# Editing a nanobody against a Steroidobacter tetratricopeptide repeat protein

Target, a tetratricopeptide repeat protein from Steroidobacter: MPEPVPAPVVREPTLSPASRALVNQAQIQLQSKNYPVAASSIERALRIEPGNPLLWIELGKVRQAEGNYVQAENMGRKAASMSVNAPRANSAAWSLIAESLRARGKNVQAREAELRAQGVR

Starting nanobody, numbered sequentially along its chain: QVQLAETGGGLVQPGGARTLSCAASESGLFFDSLGWYRQAPGKPRELVAEIRSDGRTNYGDSLKGRFTISRDNAANTVNLQMNNLAPEDTALYYCNAREYGGSRAPDYWGQGTQVTVSS

Here is the predicted structure of the unmutated complex.
Amino acid sequence: MPEPVPAPVVREPTLSPASRALVNQAQIQLQSKNYPVAASSIERALRIEPGNPLLWIELGKVRQAEGNYVQAENMGRKAASMSVNAPRANSAAWSLIAESLRARGKNVQAREAELRAQGVR
Amino acid sequence: QVQLAETGGGLVQPGGARTLSCAASESGLFFDSLGWYRQAPGKPRELVAEIRSDGRTNYGDSLKGRFTISRDNAANTVNLQMNNLAPEDTALYYCNAREYGGSRAPDYWGQGTQVTVSS
């Protein structure tokens, strides 16, 4: 008889040292409103770790800050799809989606995203 | 569990400056906001400053212009630069971290560091 399949293990992503340095530089540039340089730093980190949802969330924050709410939502949704077994990262992704939707006046959809960020289905 | 450790408190003369620092035991990428609150004896705890993960800041109404919050994600710290301190700034200053997810997310507090402004 096959053994029971164990429950999925929650596994939150981390950043490599190189990616962490690039994210730190991006956040400095974001605070100075230098959005092209901030985005470029995150995109370099994504070339190192393309499957890390934290990087998609950070890029989405840059798009949100520059007013590109459609791309911010899209990047949040990509991060959400990558964070099924990572509740903390998933909550961060849905929070970004919600903020992007609210900025576009889509308040019903934003509330639905907020509930997902809280873990409500 | 996330641990928050405040440093930088102490006695300062009116008009003086001080920088408070808070070190978090985990990566700050999971925190929706990092911030500082303060509580003077007999008064409720109040917001001093907070900084969101995207760098947006929010200050208590009476504190704008004198205090500046910043975060250093490489060091997992949040700092509060306080300038032109006055006796009414005397309080216990608490570091706070809030995860994403609203009311269901953990909210963490440090033990506080005392700032005392007197001549």
């Amino acid at each position: 008889m096959p053994e029971p399949v164990p429950a999925p293990v929650v596994r939150e992503p981390t950043l490599s040292p190189a990616s962490r340095a690039l994210v730190n530089q991006a956040q400095i540039q974001l605070q100075s409103k230098n959005y092209p340089v901030a985005a470029s730093s995150i995109e370099r980190a994504l070339r190192i770790e393309p499957g890390n949802p934290l990087l998609w969330i950070e890029l989405g924050k840059v798009r949100q800050a520059e007013g590109n709410y459609v791309q911010a939502e899209n990047m949040g949704r990509k991060a959400a799809s990558m964070s099924v077994n990572a509740p903390r990262a998933n909550s961060a992704a849905w929070s970004l989606i919600a903020e992007s939707l609210r900025a576009r006046g889509k308040n019903v959809q934003a509330r639905e995203a907020e509930l997902r960020a809280q873990g409500v289905r | 569990q996330v641990q928050l450790a405040e440093t930088g408190g102490g006695l300062v003369q009116p008009g003086g400056a001080r920088t408070l620092s808070c070190a978090a035991s985990e990566s700050g990428l999971f925190f929706d906001s990092l911030g500082w609150y303060r509580q003077a004896p007999g008064k409720p705890r109040e917001l001093v400053a907070e900084i969101r993960s995207d760098g947006r800041t929010n200050y208590g109404d009476s504190l704008k212009g004198r205090f500046t919050i910043s975060r250093d994600n490489a060091a997992n710290t949040v700092n509060l630069q306080m300038n032109n301190l006055a006796p009414e700034d005397t309080a216990l200053y608490y570091c706070n971290a809030r995860e994403y997810g609203g009311s269901r997310a953990p909210d963490y507090w440090g033990q506080g560091t005392q700032v005392t402004v007197s001549s």

Every structure and outcome here came from prediction, and none from measurement.

## Step 1: phenylalanine 30 to methionine, arginine 56 to tyrosine, tyrosine 100 to leucine

These three edits made predicted binding far worse, so the starting nanobody remained the template, the best design so far. In it, CDR1's Phe30 lay against target Glu12, Leu54, Arg88 and Ala89, and CDR2's Arg56 formed a salt bridge with target Glu99. CDR3's Tyr100 hydrogen-bonded to target Lys61 and covered Ser91, Ala92 and Ser95. The variant, missing those two rings and a charge, could not be placed reliably, and no single edit could be blamed.

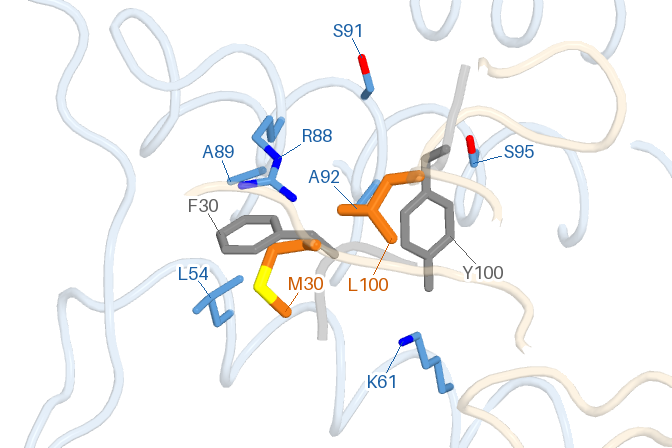
Phenylalanine 30 to methionine and tyrosine 100 to leucine on the template's pose near target Leu54, Lys61 and Arg88, with old side chains gray, new ones orange and target residues blue. Only one of the repeated predictions is pictured each time, with dashes for its possible hydrogen bonds; the text follows the consensus of the predictions, so the two can differ.

## Step 2: aspartate 54 to glycine, glutamate 99 to aspartate

In this variant, the modelled interaction was weakened, and the template stood. Glycine in CDR2 removed a negative charge that had sat near target Glu99, but offered no lasting contact. In CDR3, the shorter Asp99 kept the salt bridge to target Arg88 while losing the packing against it. Binder Ser53 also lost its hydrogen bond to target Lys61. These losses may have outweighed any relief from repulsion.

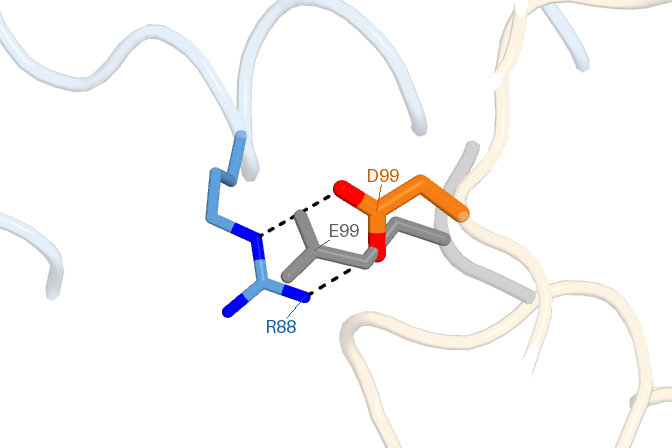
Glutamate 99 to aspartate beside target Arg88.

## Step 3: tyrosine 100 to phenylalanine, arginine 104 to tyrosine

My read on the prediction for this CDR3 pair was a large loss in affinity, and neither edit was kept. Phenylalanine lacked the hydroxyl that Tyr100 had offered target Lys61, while the second edit replaced an arginine resting against target Gln118. No dependable pose emerged, and the two effects could not be separated.

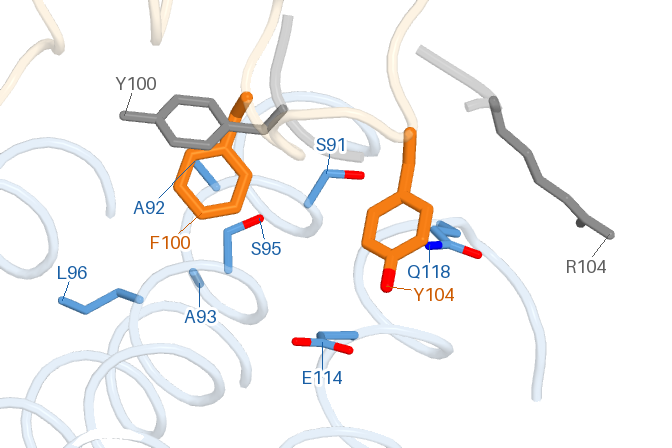
Tyrosine 100 to phenylalanine and arginine 104 to tyrosine, overlaid on the template near target Ser91, Ser95 and Gln118.

## Step 4: phenylalanine 30 to glutamate, aspartate 54 to tryptophan

This variant showed greatly reduced predicted binding and was discarded. Its placement was uncertain, but the template suggested one difficulty: a carboxylate replacing binder Phe30 would face the target's hydrophobic Leu54 and negative Glu12. The bulky tryptophan in CDR2 could also have contributed.

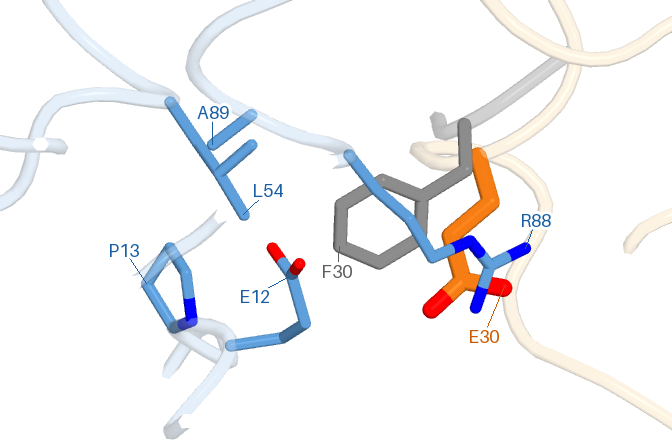
Phenylalanine 30 to glutamate, overlaid on the template near target Glu12, Leu54 and Arg88.

## Step 5: isoleucine 51 to histidine, tyrosine 100 to leucine

The calculations indicated that these edits strongly disfavored complex formation, leaving the template unchanged. Ile51 in CDR2 had made no consistent target contact, and the variant had no clear binding position. Leucine could supply neither Tyr100's flat ring nor its hydrogen bond to target Lys61, a plausible cost, although histidine might also have disturbed the nanobody itself.

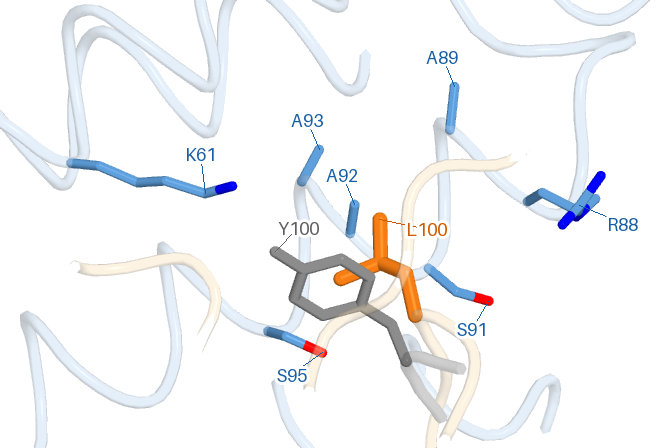
Tyrosine 100 to leucine, overlaid on the template near target Lys61, Ala92 and Ser95.

## Step 6: isoleucine 51 to tyrosine

With isoleucine 51 to tyrosine, the binder was predicted to grip the target about the same, and the edit was not adopted. The longer CDR2 side chain reached target Gln31, adding packing and a hydrogen bond, but binder Ser53 lost its bond to target Lys61. The gain and loss may have cancelled, a reason to check the neighbours of any new contact.

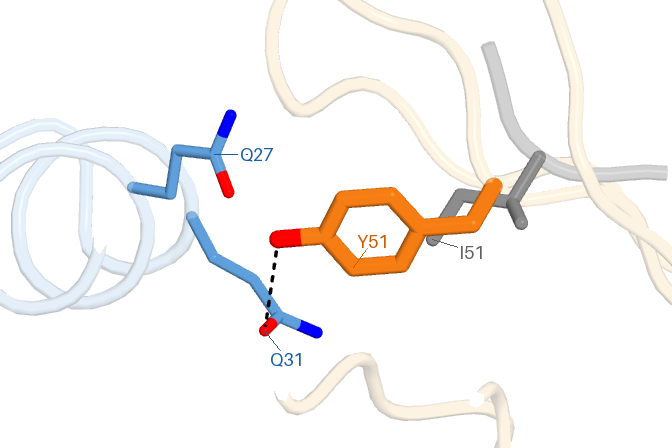
Isoleucine 51 to tyrosine beside target Gln27 and Gln31.

## Step 7: glutamate 99 to aspartate, tyrosine 100 to tryptophan, arginine 104 to proline

These CDR3 edits made computed binding far worse and were dropped. Together they shortened the acid paired with target Arg88, enlarged the ring over target Ala92, and constrained the binder's backbone near target Gln118. Any of these might have spoiled the fit, but there was no trustworthy pose to show how.

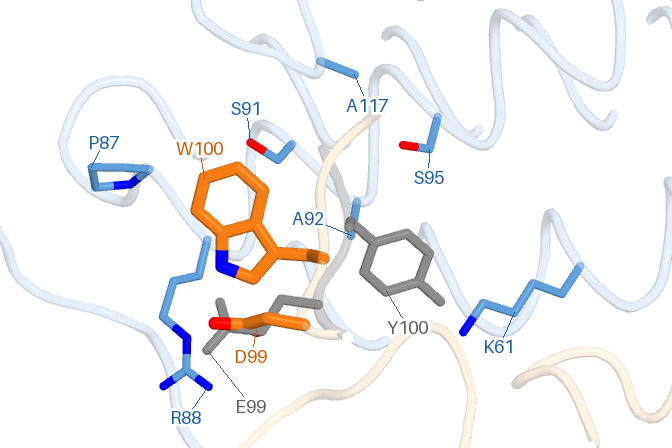
Tyrosine 100 to tryptophan and glutamate 99 to aspartate, overlaid on the template near target Lys61, Arg88 and Ala92.

## Step 8: tyrosine 100 to glycine, glycine 101 to leucine

In this CDR3 variant, the predicted interaction was greatly weakened, so the template stayed. One edit stripped away Tyr100's side chain, and the other added bulk where Gly101 had only grazed target Ser95, Ala117 and Gln118. The complex was poorly defined, but a neighbouring leucine apparently could not stand in for the ring.

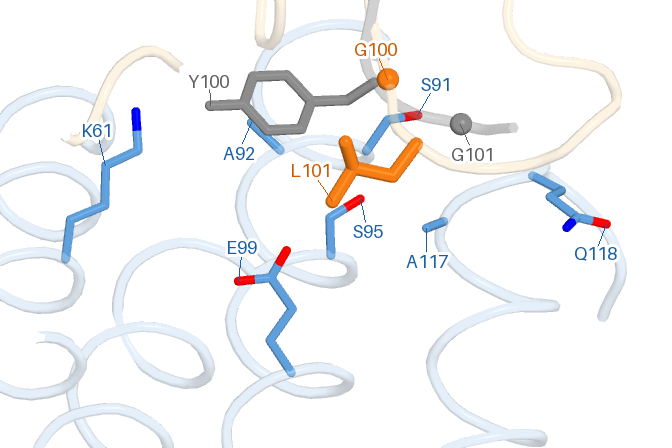
Tyrosine 100 to glycine and glycine 101 to leucine, overlaid on the template near target Lys61, Ser95 and Gln118.

## Step 9: arginine 104 to glycine

I read the prediction for arginine 104 to glycine as a gain in affinity, and this variant became the template. The CDR3 arginine had leaned on target Gln118, whereas glycine only brushed target Arg121. Binder Ser53 also lost its hydrogen bond to target Lys61, so the contacts did not explain the gain. Removing a positive charge near Arg121, or freeing the loop, may have helped.

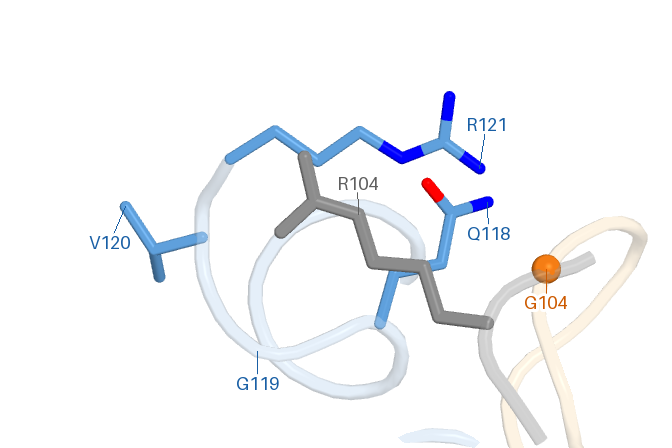
Arginine 104 to glycine beside target Gln118 and Arg121.

## Step 10: phenylalanine 30 to leucine, aspartate 54 to tyrosine

This variant showed reduced modelled binding and was set aside. Binder Tyr54 replaced a like-charge pairing with packing against target Lys61, Gln64, Leu96 and Glu99. However, the nanobody shifted, and its Leu30 met target Leu15, Leu54 and Glu58, leaving Glu12, Arg88 and Ala89. Also in CDR1, Glu26 lost its salt bridge to target Arg88, and Leu29 left target Leu15. The disruption of CDR1 seemed to outweigh the new CDR2 contacts.

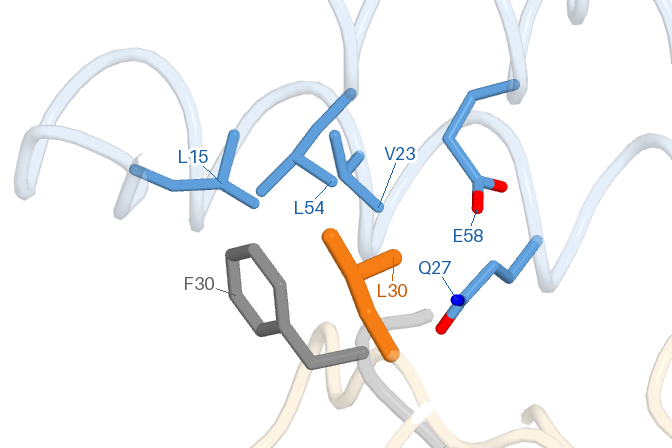
Phenylalanine 30 to leucine near target Leu15, Leu54 and Glu58, with the old binder superimposed on the new pose.

## Step 11: serine 53 to aspartate

The calculations indicated that serine 53 to aspartate strongly disfavored complex formation, and the template was retained. Ser53 in CDR2 had been in slight contact with target Lys61, a natural partner for an acid, yet the variant found no reliable pose. One possible reason was that binder Asp53 and Asp54 together concentrated negative charge near target Glu99.

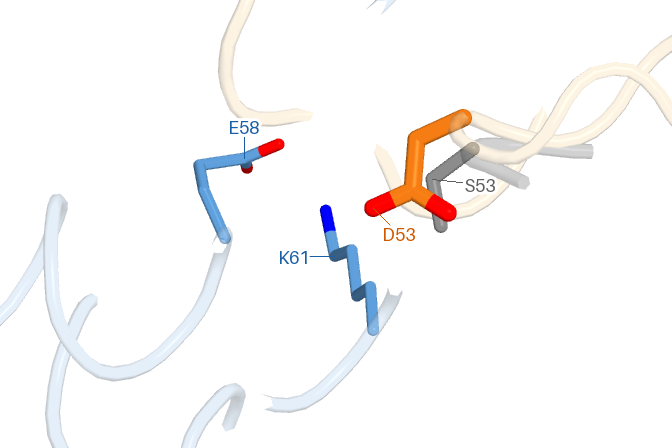
Serine 53 to aspartate, overlaid on the template near target Glu58 and Lys61.

## Step 12: glutamate 99 to aspartate

With glutamate 99 to aspartate alone, the binder's expected grip was far worse, so glutamate stayed. It had both packed against target Arg88 and paired with its charge. The variant could not be positioned with confidence, but aspartate had kept only the salt bridge in step 2, suggesting that length mattered here as well as charge.

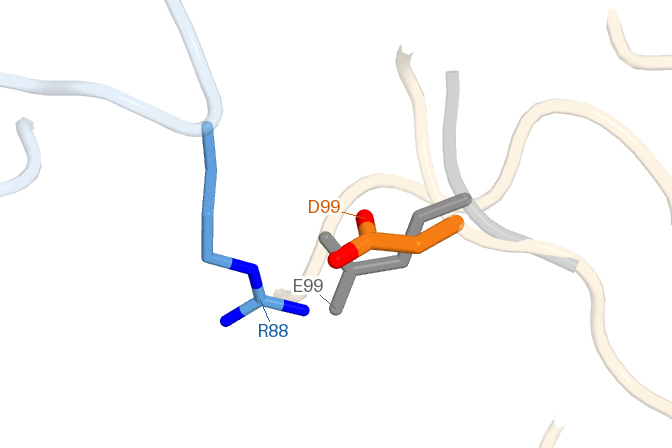
Glutamate 99 to aspartate, overlaid on the template near target Arg88.

## Step 13: serine 53 to aspartate, aspartate 54 to tyrosine

This CDR2 pair made predicted binding far better, and both edits joined Gly104 in the template. Binder Asp53 settled against target Lys61 in a salt bridge, while Tyr54 lay along target Lys61, Gln64 and Ala65. Binder Tyr100 gained a backbone hydrogen bond with target Ser91.

Asp53 alone had fared badly on the same template, so its value depended on its neighbour. In effect, the acid moved one position, from beside a like charge to an opposite one, and a ring filled the vacated site. That combination probably explained the gain.

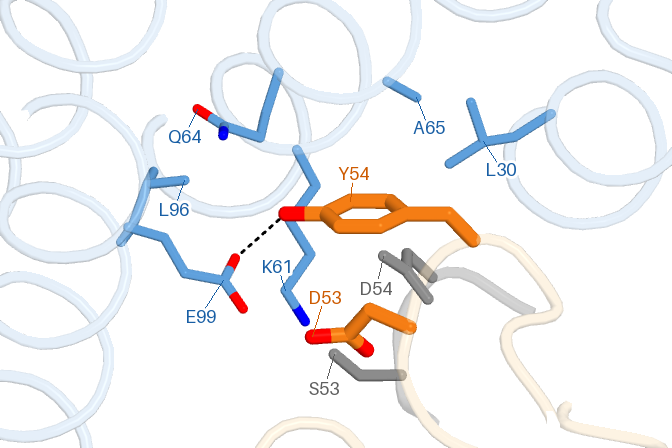
Serine 53 to aspartate and aspartate 54 to tyrosine beside target Lys61, Gln64, Ala65 and Glu99.

## Step 14: phenylalanine 30 to leucine

In the phenylalanine 30 to leucine variant, the computed interaction was greatly weakened, and the template held. The CDR1 ring had rested on target Leu54, Arg88 and Ala89, and no convincing pose was found without it. In this version of the loop, the smaller leucine perhaps failed to fill that space.

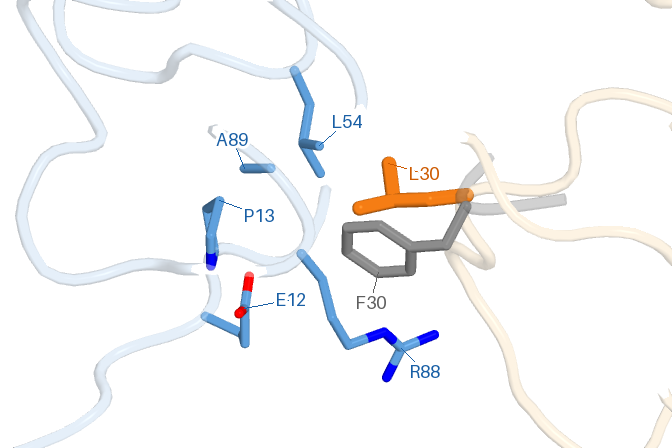
Phenylalanine 30 to leucine beside target Leu54, Arg88 and Ala89.

## Step 15: glycine 28 to leucine, phenylalanine 30 to leucine, aspartate 107 to glutamate

My read on this trio was a predicted gain in affinity, and all three edits entered the template. Binder Leu30 now nestled against target Glu12, Leu54, Arg88 and Ala89. Binder Leu29 gained packing with target Val23 and Leu54, as did binder Tyr54 with target Glu99. In exchange, salt bridges from binder Arg56 to target Glu99 and from binder Glu99 to target Arg121 disappeared, along with framework Asn73's packing against target Gln27.

Neither position 28 in CDR1 nor 107 in CDR3 held a target contact before or after. One or both edits may have accommodated leucine at position 30 indirectly, by reshaping a loop.

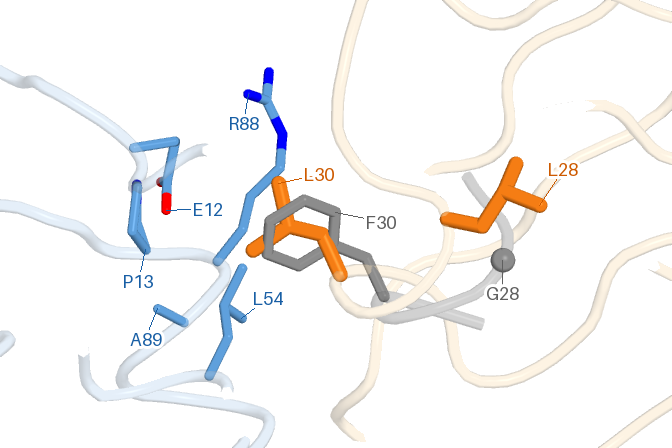
Phenylalanine 30 to leucine and glycine 28 to leucine, with target Glu12, Leu54 and Arg88.

## Step 16: arginine 52 to lysine, tyrosine 54 to glycine, threonine 57 to isoleucine

This CDR2 variant showed sharply reduced predicted binding and was not kept. Glycine erased Tyr54's packing against target Lys61, Gln64, Ala65 and Glu99, plus its hydrogen bond to that glutamate. Binder positions 52 and 57 had no persistent target contact in either design, making the missing ring the likeliest cause, though it was not isolated.

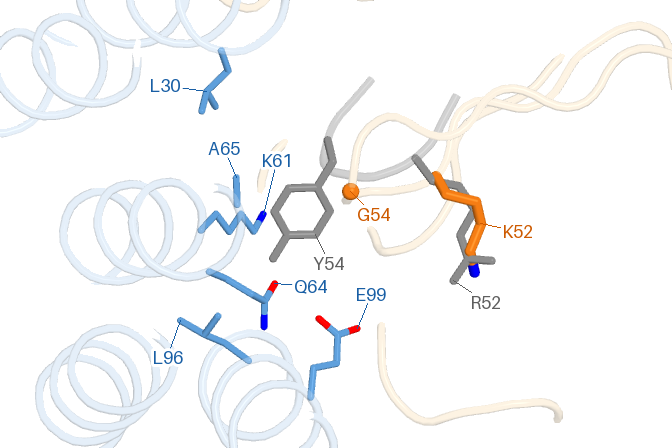
Tyrosine 54 to glycine and arginine 52 to lysine, with target Lys61, Gln64 and Glu99.

## Step 17: glycine 101 to phenylalanine

The calculations indicated that glycine 101 to phenylalanine strongly disfavored complex formation, so glycine remained. The new CDR3 ring merely skimmed target Ala117 and Gln118. Binder Tyr54 gained a hydrogen bond to the backbone of target Lys61 but lost its bond and packing with target Glu99, and binder Asn73 lost a hydrogen bond to target Asn24. The added bulk seemed to unsettle other contacts for little return.

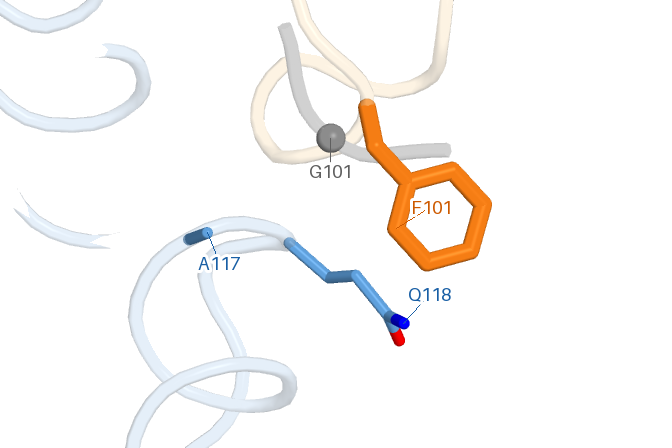
Glycine 101 to phenylalanine beside target Ala117 and Gln118.

## Step 18: leucine 30 to methionine, aspartate 53 to serine, tyrosine 100 to proline

With these edits, the modelled grip was far worse, and the template was unchanged. The nanobody adopted a different pose, its Met30 scarcely reaching target Gln27. At binder position 53, the salt bridge to target Lys61 gave way to contacts with Gln27 and Gln31, while binder Pro100 sat by target Arg20, Val23 and Gln27. Altering anchors in all three loops probably left too little to hold the earlier orientation.

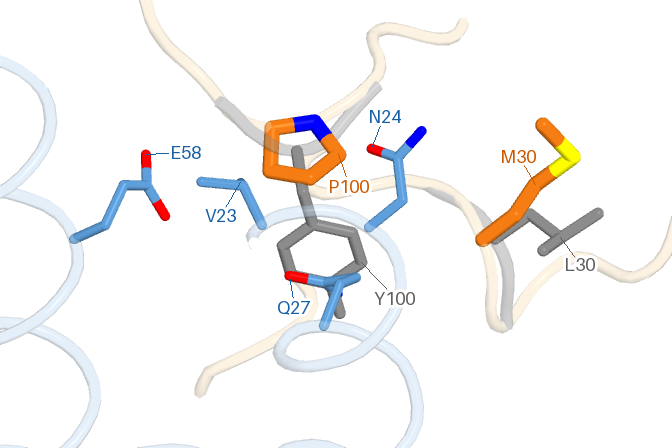
Tyrosine 100 to proline and leucine 30 to methionine near target Val23 and Gln27, with the old binder superimposed on the new pose.

## Step 19: aspartate 53 to asparagine, glycine 55 to alanine, glutamate 99 to isoleucine

These edits made predicted binding far worse and were not carried forward. In CDR2, Asn53 no longer held target Lys61, and Ala55 lost glycine's faint contact with target Gln31. Binder Ile99 still lay against target Arg88 but could not pair with its charge. Binder Tyr54 also let go of target Glu99, and Asn73 lost a hydrogen bond to target Asn24. Losing two salt bridges was a plausible main cost.

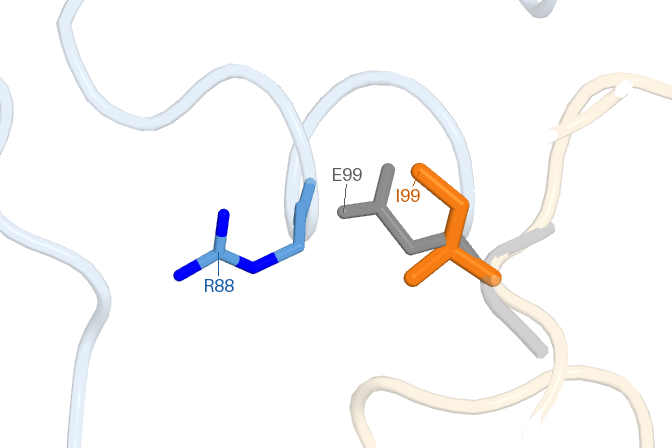
Glutamate 99 to isoleucine beside target Arg88.

## The final design

The best design came from step 15 and was predicted to bind far better than the start, with a confidently modelled interface. It carried glycine 28 to leucine, phenylalanine 30 to leucine, serine 53 to aspartate, aspartate 54 to tyrosine, arginine 104 to glycine and aspartate 107 to glutamate.

Final nanobody: QVQLAETGGGLVQPGGARTLSCAASESLLLFDSLGWYRQAPGKPRELVAEIRDYGRTNYGDSLKGRFTISRDNAANTVNLQMNNLAPEDTALYYCNAREYGGSGAPEYWGQGTQVTVSS

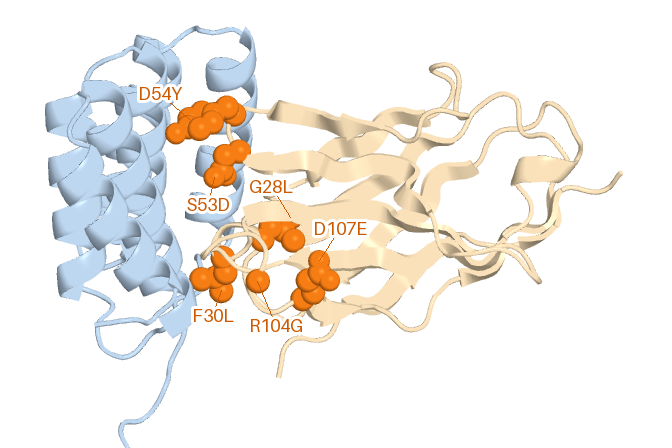
The final complex, with the target pale blue, the binder pale orange and side chains that differ from the start as orange spheres.

## What this target wants from a binder

The predictions favored acids facing the target's basic residues: binder Glu26 and Glu99 at target Arg88, and binder Asp53 at target Lys61. Asp53 was favored together with Tyr54, which covered the target helix from Lys61 to Ala65 and hydrogen-bonded to target Glu99. Binder Tyr100 linked target Lys61 to the helix around Ala92, and every variant lacking it fared far worse, though each carried other edits.

In CDR1, the models favored hydrophobic side chains at 29 and 30 around target Leu54, with leucine at 30 succeeding only alongside binder Leu28 and Glu107. They preferred glycine at CDR3 positions 101 and 104. Framework Asn73 added hydrogen bonds to target Asn24 and Gln27, and Ala74 a backbone bond to target Arg20.

The predictions argued against adjacent acids at binder positions 53 and 54, a shorter acid at 99, a bulky ring at 101, and combinations that removed either tyrosine or neutralized the salt bridges.